# Editing a helical minibinder against ribonuclease VapC

A phenylalanine on a surface loop marked one edge of the binding site on ribonuclease VapC from an unclassified Microbacterium. Beyond it lay a proline and a stretch of small, mostly nonpolar residues, bordered by histidines, an aspartate and an arginine. All structures and outcomes described here were computed, and none was measured.

Target sequence: MIVIDVNVLVAAFRQDHPHHEIAHTWLGQALGGFDDVVIPDAVWTGFLRIVTLRGAFAVPSTLDEASDFIRVVVAAPAYLTAAPFTESATRLVALCQESDSTGNLVPDAYIASVALGYDCPVATFDRDFRRFDGVRVVTPST

Starting binder: QFKHMTKEEKATLFEEAEKALSELKAAYDEVKKGGDEEDHEEIKKIIKEVMQDVIQELLDLAQ

Structure prediction before any mutation:
Amino acid sequence: MIVIDVNVLVAAFRQDHPHHEIAHTWLGQALGGFDDVVIPDAVWTGFLRIVTLRGAFAVPSTLDEASDFIRVVVAAPAYLTAAPFTESATRLVALCQESDSTGNLVPDAYIASVALGYDCPVATFDRDFRRFDGVRVVTPST
Amino acid sequence: QFKHMTKEEKATLFEEAEKALSELKAAYDEVKKGGDEEDHEEIKKIIKEVMQDVIQELLDLAQ
Repeated sequence: MIVIDVNVLVAAFRQDHPHHEIAHTWLGQALGGFDDVVIPDAVWTGFLRIVTLRGAFAVPSTLDEASDFIRVVVAAPAYLTAAPFTESATRLVALCQESDSTGNLVPDAYIASVALGYDCPVATFDRDFRRFDGVRVVTPST
Repeated sequence: QFKHMTKEEKATLFEEAEKALSELKAAYDEVKKGGDEEDHEEIKKIIKEVMQDVIQELLDLAQ
């Protein structure tokens, strides 16, 4: 079981991303693997915002392009939407307090809280996930 | 390559691929119930490789 960070999905989707080839191959292997691939709805929201955002890439992705990618990922047998955890809001705030995570770091704390709830690693290119006590990080590699 | 397909062609491709993945998953789960015998492990490996190939091809097409 592994929780996927937004930057892994963005890298796997955008051919002009520096980690595209690694993320694209790694994600295909993970989705065809035996372990659940957890992608919370909030991660999909973050993905859609980034890939369609003017100025994030030379040419923003269209919603049709992003929809095709999402459809492939959610069709995979290993795909799992995160289930709600008891007291998730309180647990999220506690994790943010413990890690001094505010503003743009709060989405990372949410992903970390999901991974802690499942007792599984996070797949990410962002080493700053190590700020969350007890969170294991897997960096996609081939 | 999805950019050059009609809406109907894309829908058909996705429907066929989703059905194939569902059938492969059902076959995998059936073999898994048979335990961890050597011949079951080889069949599970083959099913996994086919699922990975289908998913990777679809990811390539969705670029």

In the starting model, the binder's first helix ran along target Asp68, Arg71, Val72, Ala75 and Pro77. Its second helix stretched from the target's loop phenylalanine, Phe34, past Leu31 and Val72 to His24. Each design was made from, and compared with, the best one so far, called the template.

Design 1. L59M, D60Y and Q63H changed the binder's C-terminal end. Leu59 had rested on target Phe69 and Val72, Asp60 had hydrogen-bonded to target His24, and Gln63 to both His20 and His24. The design came out behind in the prediction. It could not be placed reliably on the target, perhaps because both packing and hydrogen bonding were disturbed, though no single edit could be blamed.

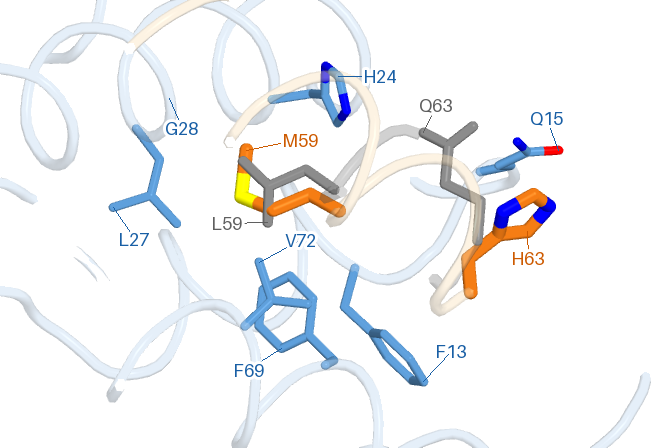
L59M and Q63H near target Gln15, His24, Phe69 and Val72, with old side chains in gray, new ones in orange and target residues in blue. In every panel, a dashed line is a polar contact in that particular model; a bond that most other predictions lack is treated as absent in the text.

Design 2. M51D and I55N altered the middle of the second helix, where Met51 had touched target Pro77 and Ile55 had touched target Leu31 and Ala76. The predicted effect was strongly negative. No dependable binding mode emerged, probably because polar groups give up water for little return when pressed against a nonpolar surface.

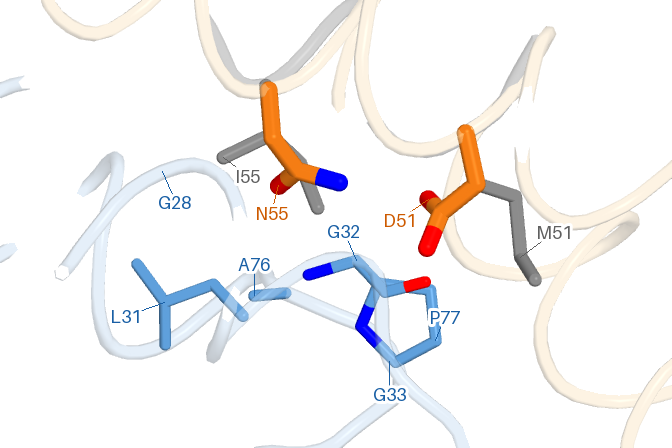
M51D and I55N beside target Leu31, Gly32, Ala76 and Pro77.

Design 3. K10L, F14L and K48I were made together. Lys10 had formed a salt bridge with target Asp68, Phe14 had covered target Asp68, Arg71 and Val72, and Lys48 had leaned on target Phe34. The set was predicted to be tolerated, and the template stayed. Leu10 only grazed Asp68, Leu14 missed Val72, and Ile48 met target Gly28, Gln29 and Gly32 as the binder shifted. New hydrogen bonds from binder Lys25 and Tyr28 to the target backbone may have offset the losses.

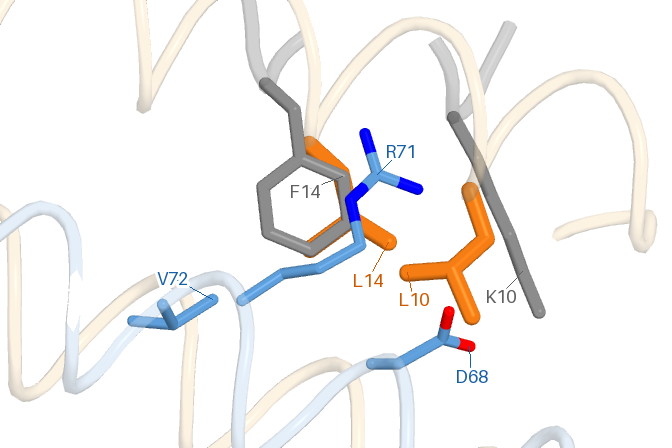
K10L and F14L opposite target Asp68, Arg71 and Val72.

Design 4. F14M replaced the same ring, L21I changed a contact with target Ala75 and Pro77, and Q52M replaced a glutamine that had touched target Gly32 and hydrogen-bonded to the Gln29 backbone. The design drew level in silico and was not kept. Met14 retained only Arg71, Ile21 only Pro77 and Met52 only Gly32. Gains elsewhere, including a hydrogen bond from binder Gln63 to target Gln15, possibly compensated.

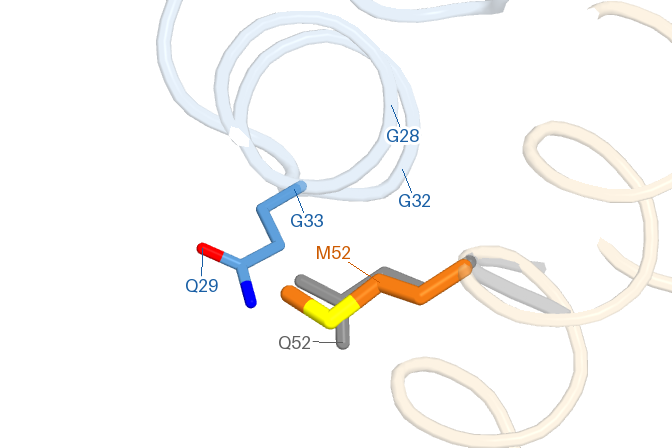
Q52M beside target Gly28, Gln29, Gly32 and Gly33.

Design 5. M51L and I55N changed the binder residues that had lain against target Pro77, Leu31 and Ala76. The pair underperformed in silico. The binder's placement was again uncertain, casting suspicion on Asn55, which design 2 shared. The smaller setback here suggested that leucine suited position 51 better than aspartate did.

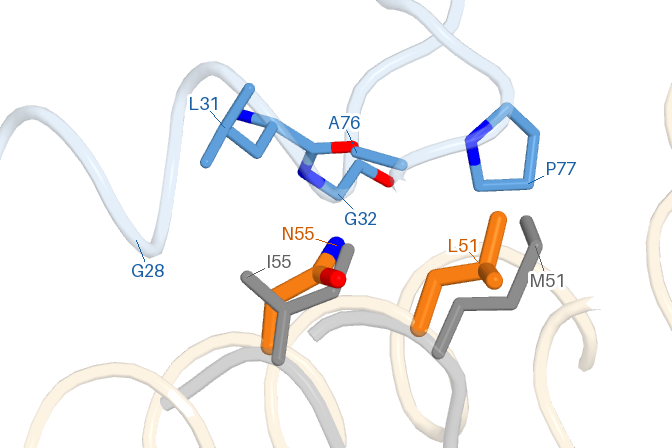
M51L and I55N near target Leu31, Ala76 and Pro77.

Design 6. L21F exchanged a first-helix leucine that had touched target Ala75 and Pro77. It came out far ahead in the prediction and became the template. Phe21 kept both partners, while binder Phe2 reached target Val72, Lys44 reached target Phe34, and Lys25 hydrogen-bonded to the Pro77 backbone. Binder Phe14 let go of Asp68. Aromatic rings often pack well against proline, and the broader side chain may have seated the whole binder better.

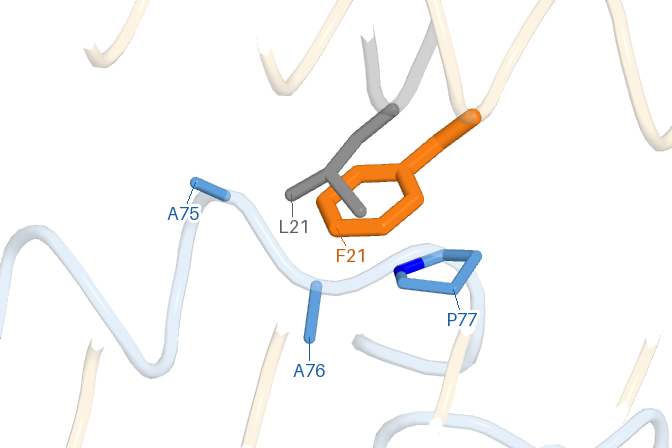
L21F beside target Ala75, Ala76 and Pro77.

Design 7. D60N removed the charge from a binder residue that had hydrogen-bonded to target His24. The predicted effect was negative. Asn60 kept the bond, but binder Lys25 lost its hydrogen bond to target Pro77, and Ile55 lost contact with that proline. A neutral amide may have been a poorer partner for the histidine, although the local contacts offered no clear explanation.

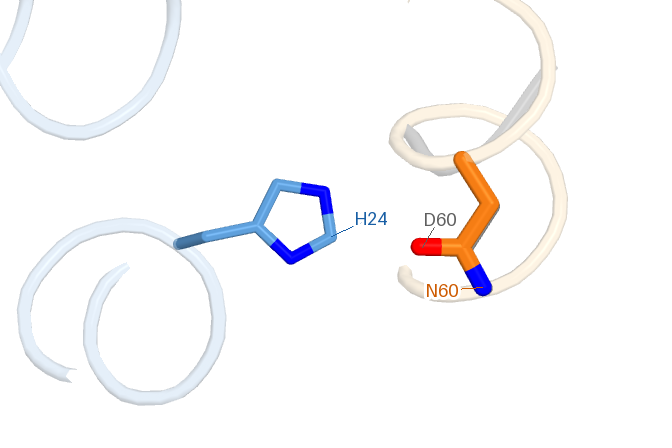
D60N next to target His24.

Design 8. F14H changed the ring that lay on target Arg71 and Val72 in the template. The edit was predicted to be severely damaging. His14 touched only Arg71, and binder Lys44 and Ile47 both left target Phe34. Leucine and methionine had also missed Val72 in designs that were tolerated, albeit with other edits, so histidine's polarity seemed a likelier cause than that lost contact alone.

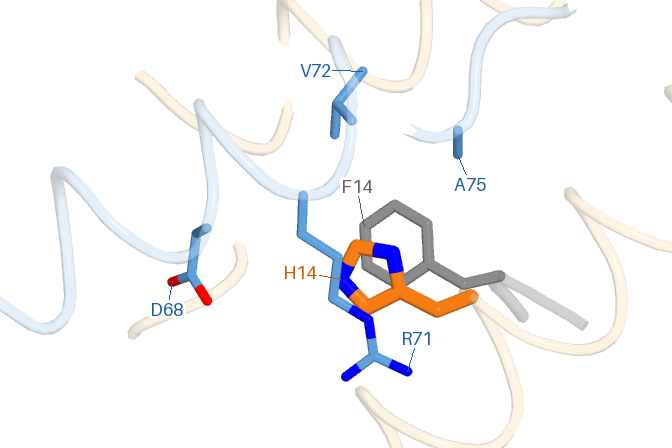
F14H near target Asp68, Arg71, Val72 and Ala75.

Design 9. E18S, I55V and D60N were combined. Glu18 had touched target Ala75, Ile55 had contacted target Gly28, Leu31, Ala76 and Pro77, and Asp60 had bonded to target His24. This design outperformed the template in silico and replaced it. Ser18 made no lasting contact, Val55 kept Gly28 and Leu31, Asn60 kept its bond, and binder Phe14 took over Ala75 from Phe21. Since D60N alone had been unfavorable, the gain probably arose from the other edits or the combination. Valine may have fitted a close approach between helices while remaining nonpolar.

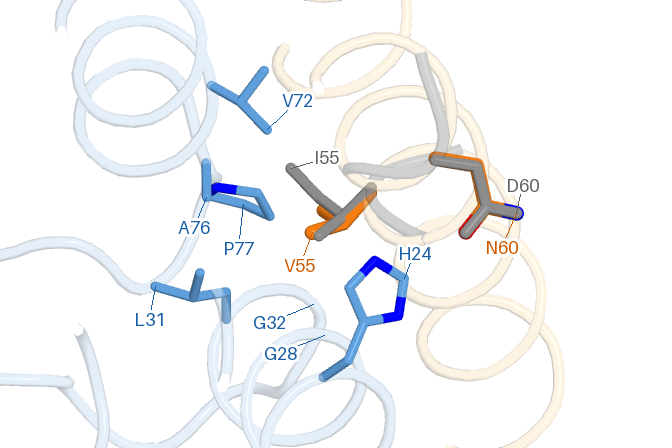
I55V and D60N with target His24, Gly28, Leu31 and Ala76.

Design 10. K48E reversed the charge of a binder residue resting on target Gly33 and Phe34. The prediction was essentially unchanged, and the template retained lysine. Glu48 touched the same partners, suggesting that the side chain's hydrocarbon stem mattered more than its charged tip.

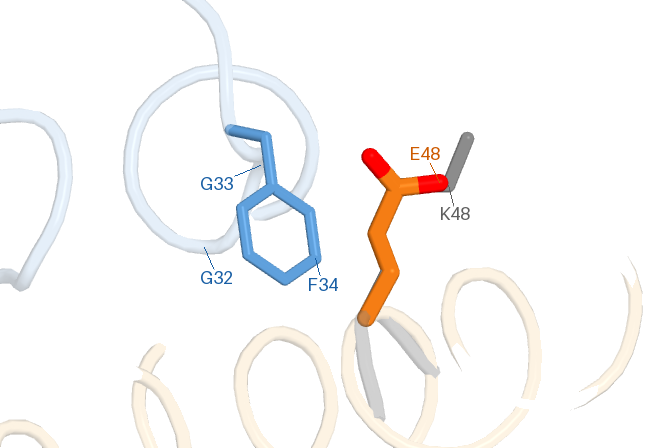
K48E beside target Gly32, Gly33 and Phe34.

Design 11. F14Y, Q56G and N60Y spanned both helices. Phe14 had covered target Arg71, Val72 and Ala75, Gln56 had hydrogen-bonded to the backbone and side chain of target His24, and Asn60 had also bonded to that histidine. In the prediction, the design came out behind. Tyr14 added a hydrogen bond to the target Asp68 backbone, but Gly56 and Tyr60 scarcely reached His24. The lost bonds and glycine's low helix propensity were plausible causes, though neither was isolated.

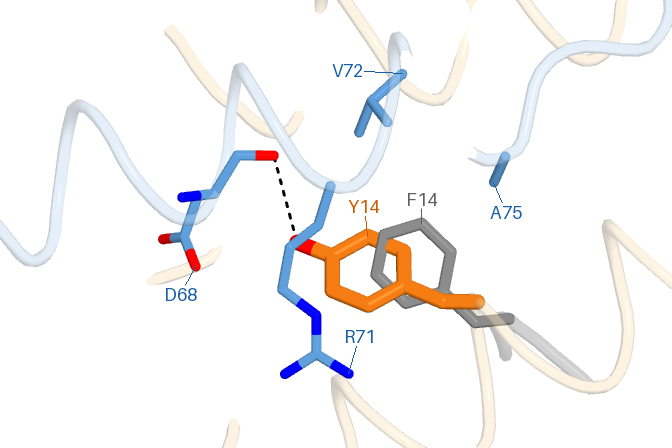
F14Y near target Asp68, Arg71, Val72 and Ala75.

Design 12. E8D shortened a first-helix residue that had made no persistent contact with the target. Its predicted effect was neutral, and it was not carried forward. Asp8 also stayed clear of the target and kept the same charge, which probably left little to change.

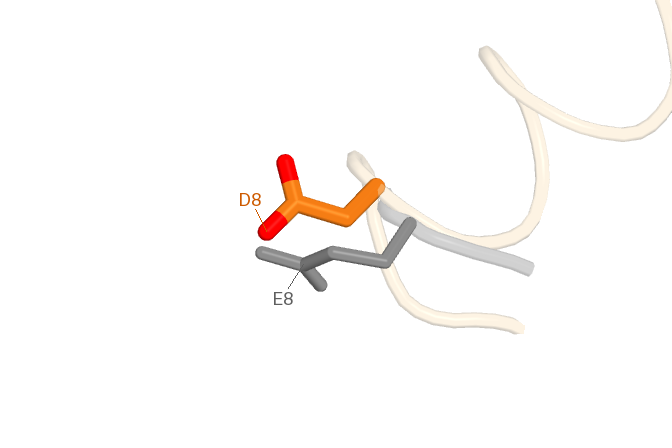
E8D on the binder, with no target residue close enough to be drawn.

Design 13. Q52S shortened the glutamine that had touched target Gln29 and Gly32 and bonded to the Gln29 backbone. The edit was predicted to be tolerated, leaving the template in place. Ser52 still touched Gln29 but lost the bond and the Gly32 contact. As in design 4, that hydrogen bond appeared dispensable.

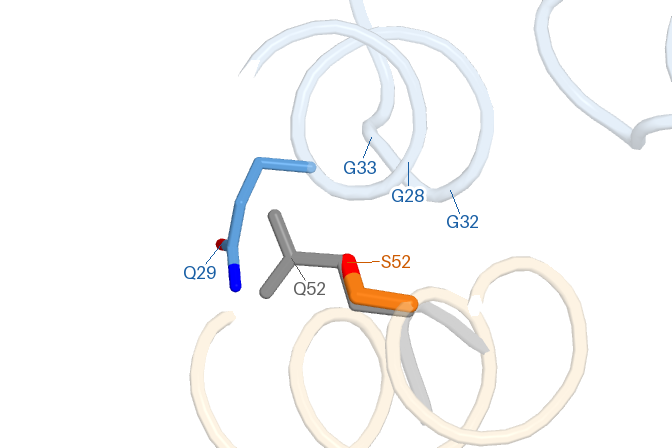
Q52S near target Gly28, Gln29 and Gly32.

Design 14. L58A trimmed a second-helix leucine that had sat against target Val72. The design underperformed by a wide margin in silico. Ala58 still touched Val72, so no lost partner explained the result. A lone methyl group probably filled too little of the space that leucine had occupied.

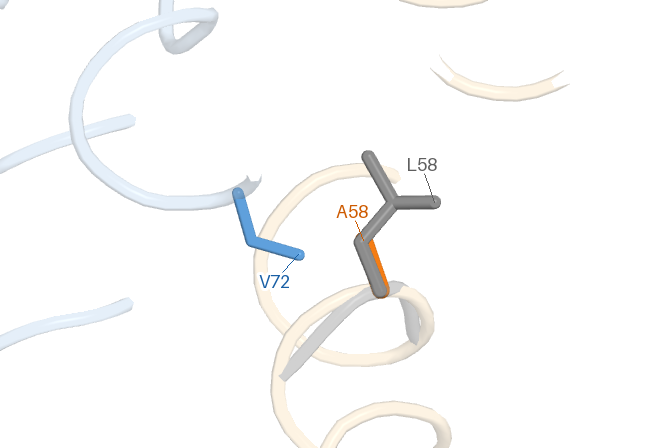
L58A opposite target Val72.

Design 15. L58V put a β-branched residue in place of the same leucine on target Val72. It came out far behind in the prediction. Val58 kept that contact, but binder Phe14 left target Ala75, Lys44 left target Phe34, and Lys25 lost its backbone bond, despite gains at binder Lys10 and Phe21. Taken with alanine, valine suggested that this position needed leucine's reach and shape as well as its hydrophobicity.

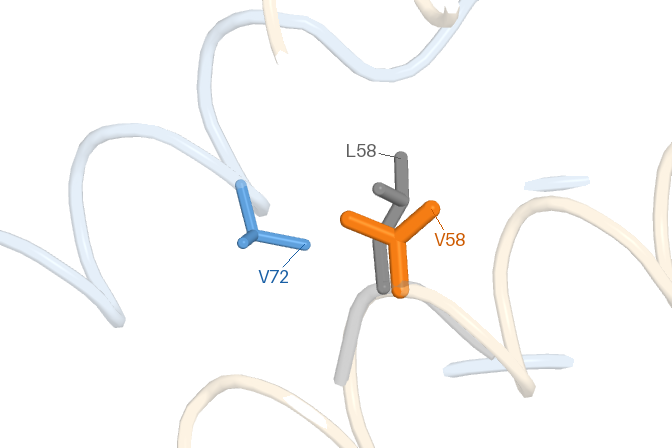
L58V opposite target Val72.

Design 16. I47K placed a charge where binder Ile47 had packed against target Phe34. The predicted effect was large and negative. Lys47 made no stable contact with the target. Although lysines at binder positions 44 and 48 could touch the same ring, position 47 seemed to require a nonpolar side chain, perhaps because it was less open to water.

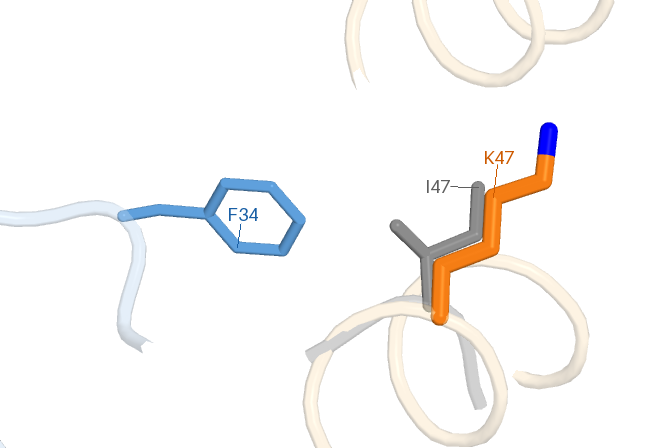
I47K beside target Phe34.

Design 17. Q52F, Q56D and L58I changed the second helix. Gln52 had bonded to the target Gln29 backbone, Gln56 had bonded to target His24, and Leu58 had touched target Val72. The combination was predicted to be highly damaging. No trustworthy arrangement of the complex was found. Other changes at position 52 had been tolerated, so the shorter Asp56 and β-branched Ile58 were the likelier causes, though the bulk of Phe52 could not be excluded.

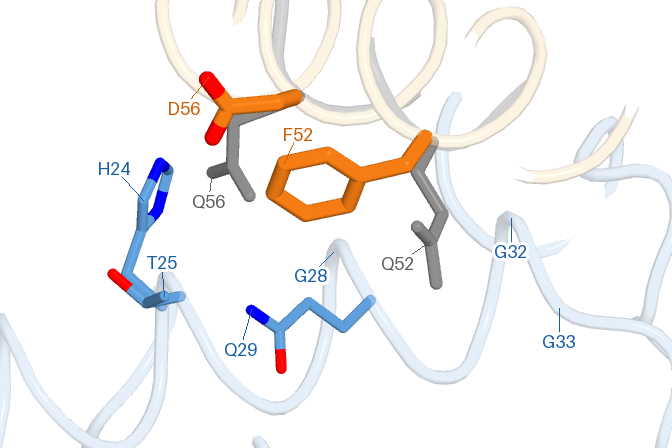
Q52F and Q56D near target His24, Thr25, Gln29 and Gly32.

Design 18. A11D and K25V changed the first helix. Ala11 had only brushed target Arg71, while Lys25 had lain on target Pro77 and bonded to its backbone. The pair was predicted to be advantageous and was kept. Asp11 formed a salt bridge with Arg71, Val25 hardly met Pro77, binder Phe21 regained target Ala75, and Ala62 left target Asp68. The new charge pair was a plausible source of the gain, but neither edit was tested alone.

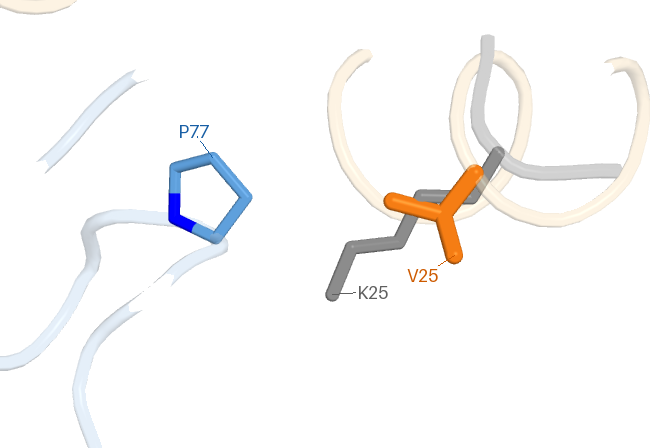
K25V beside target Pro77.

Design 18 was the best overall, carrying A11D, E18S, L21F, K25V, I55V and D60N. It came out far ahead of the starting binder in the prediction, and its interface was modelled with confidence.

Final binder: QFKHMTKEEKDTLFEEASKAFSELVAAYDEVKKGGDEEDHEEIKKIIKEVMQDVVQELLNLAQ

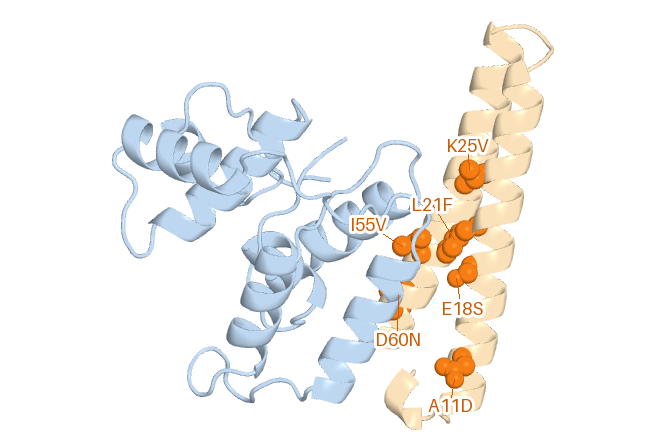
The whole final complex, with the target in pale blue, the binder in pale orange and side chains that differ from the start as orange spheres.

Against this target, the predictions favored a closely fitted nonpolar face. On the binder's first helix, this meant phenylalanine at position 21 against target Ala75, Ala76 and Pro77, and a sizeable hydrophobic residue at 14 over target Arg71 and Val72. On the second, it meant isoleucine at 47 against target Phe34, methionine at 51 by Pro77, a compact nonpolar residue at 55 against Gly28 and Leu31, and leucine at 58 on Val72, with binder Leu59 retained alongside.

Around that face, the favored design paired binder Lys10 and Asp11 with target Asp68 and Arg71, and kept binder Gln56 and Gln63 hydrogen-bonded to the target histidines, although these positions were only varied in combinations. Binder positions 8, 48 and 52 allowed some freedom. The predictions argued against polar or charged replacements at 14, 47, 51 and 55, shorter side chains at 58, and sets of edits that gave up the hydrogen bonds to target His24.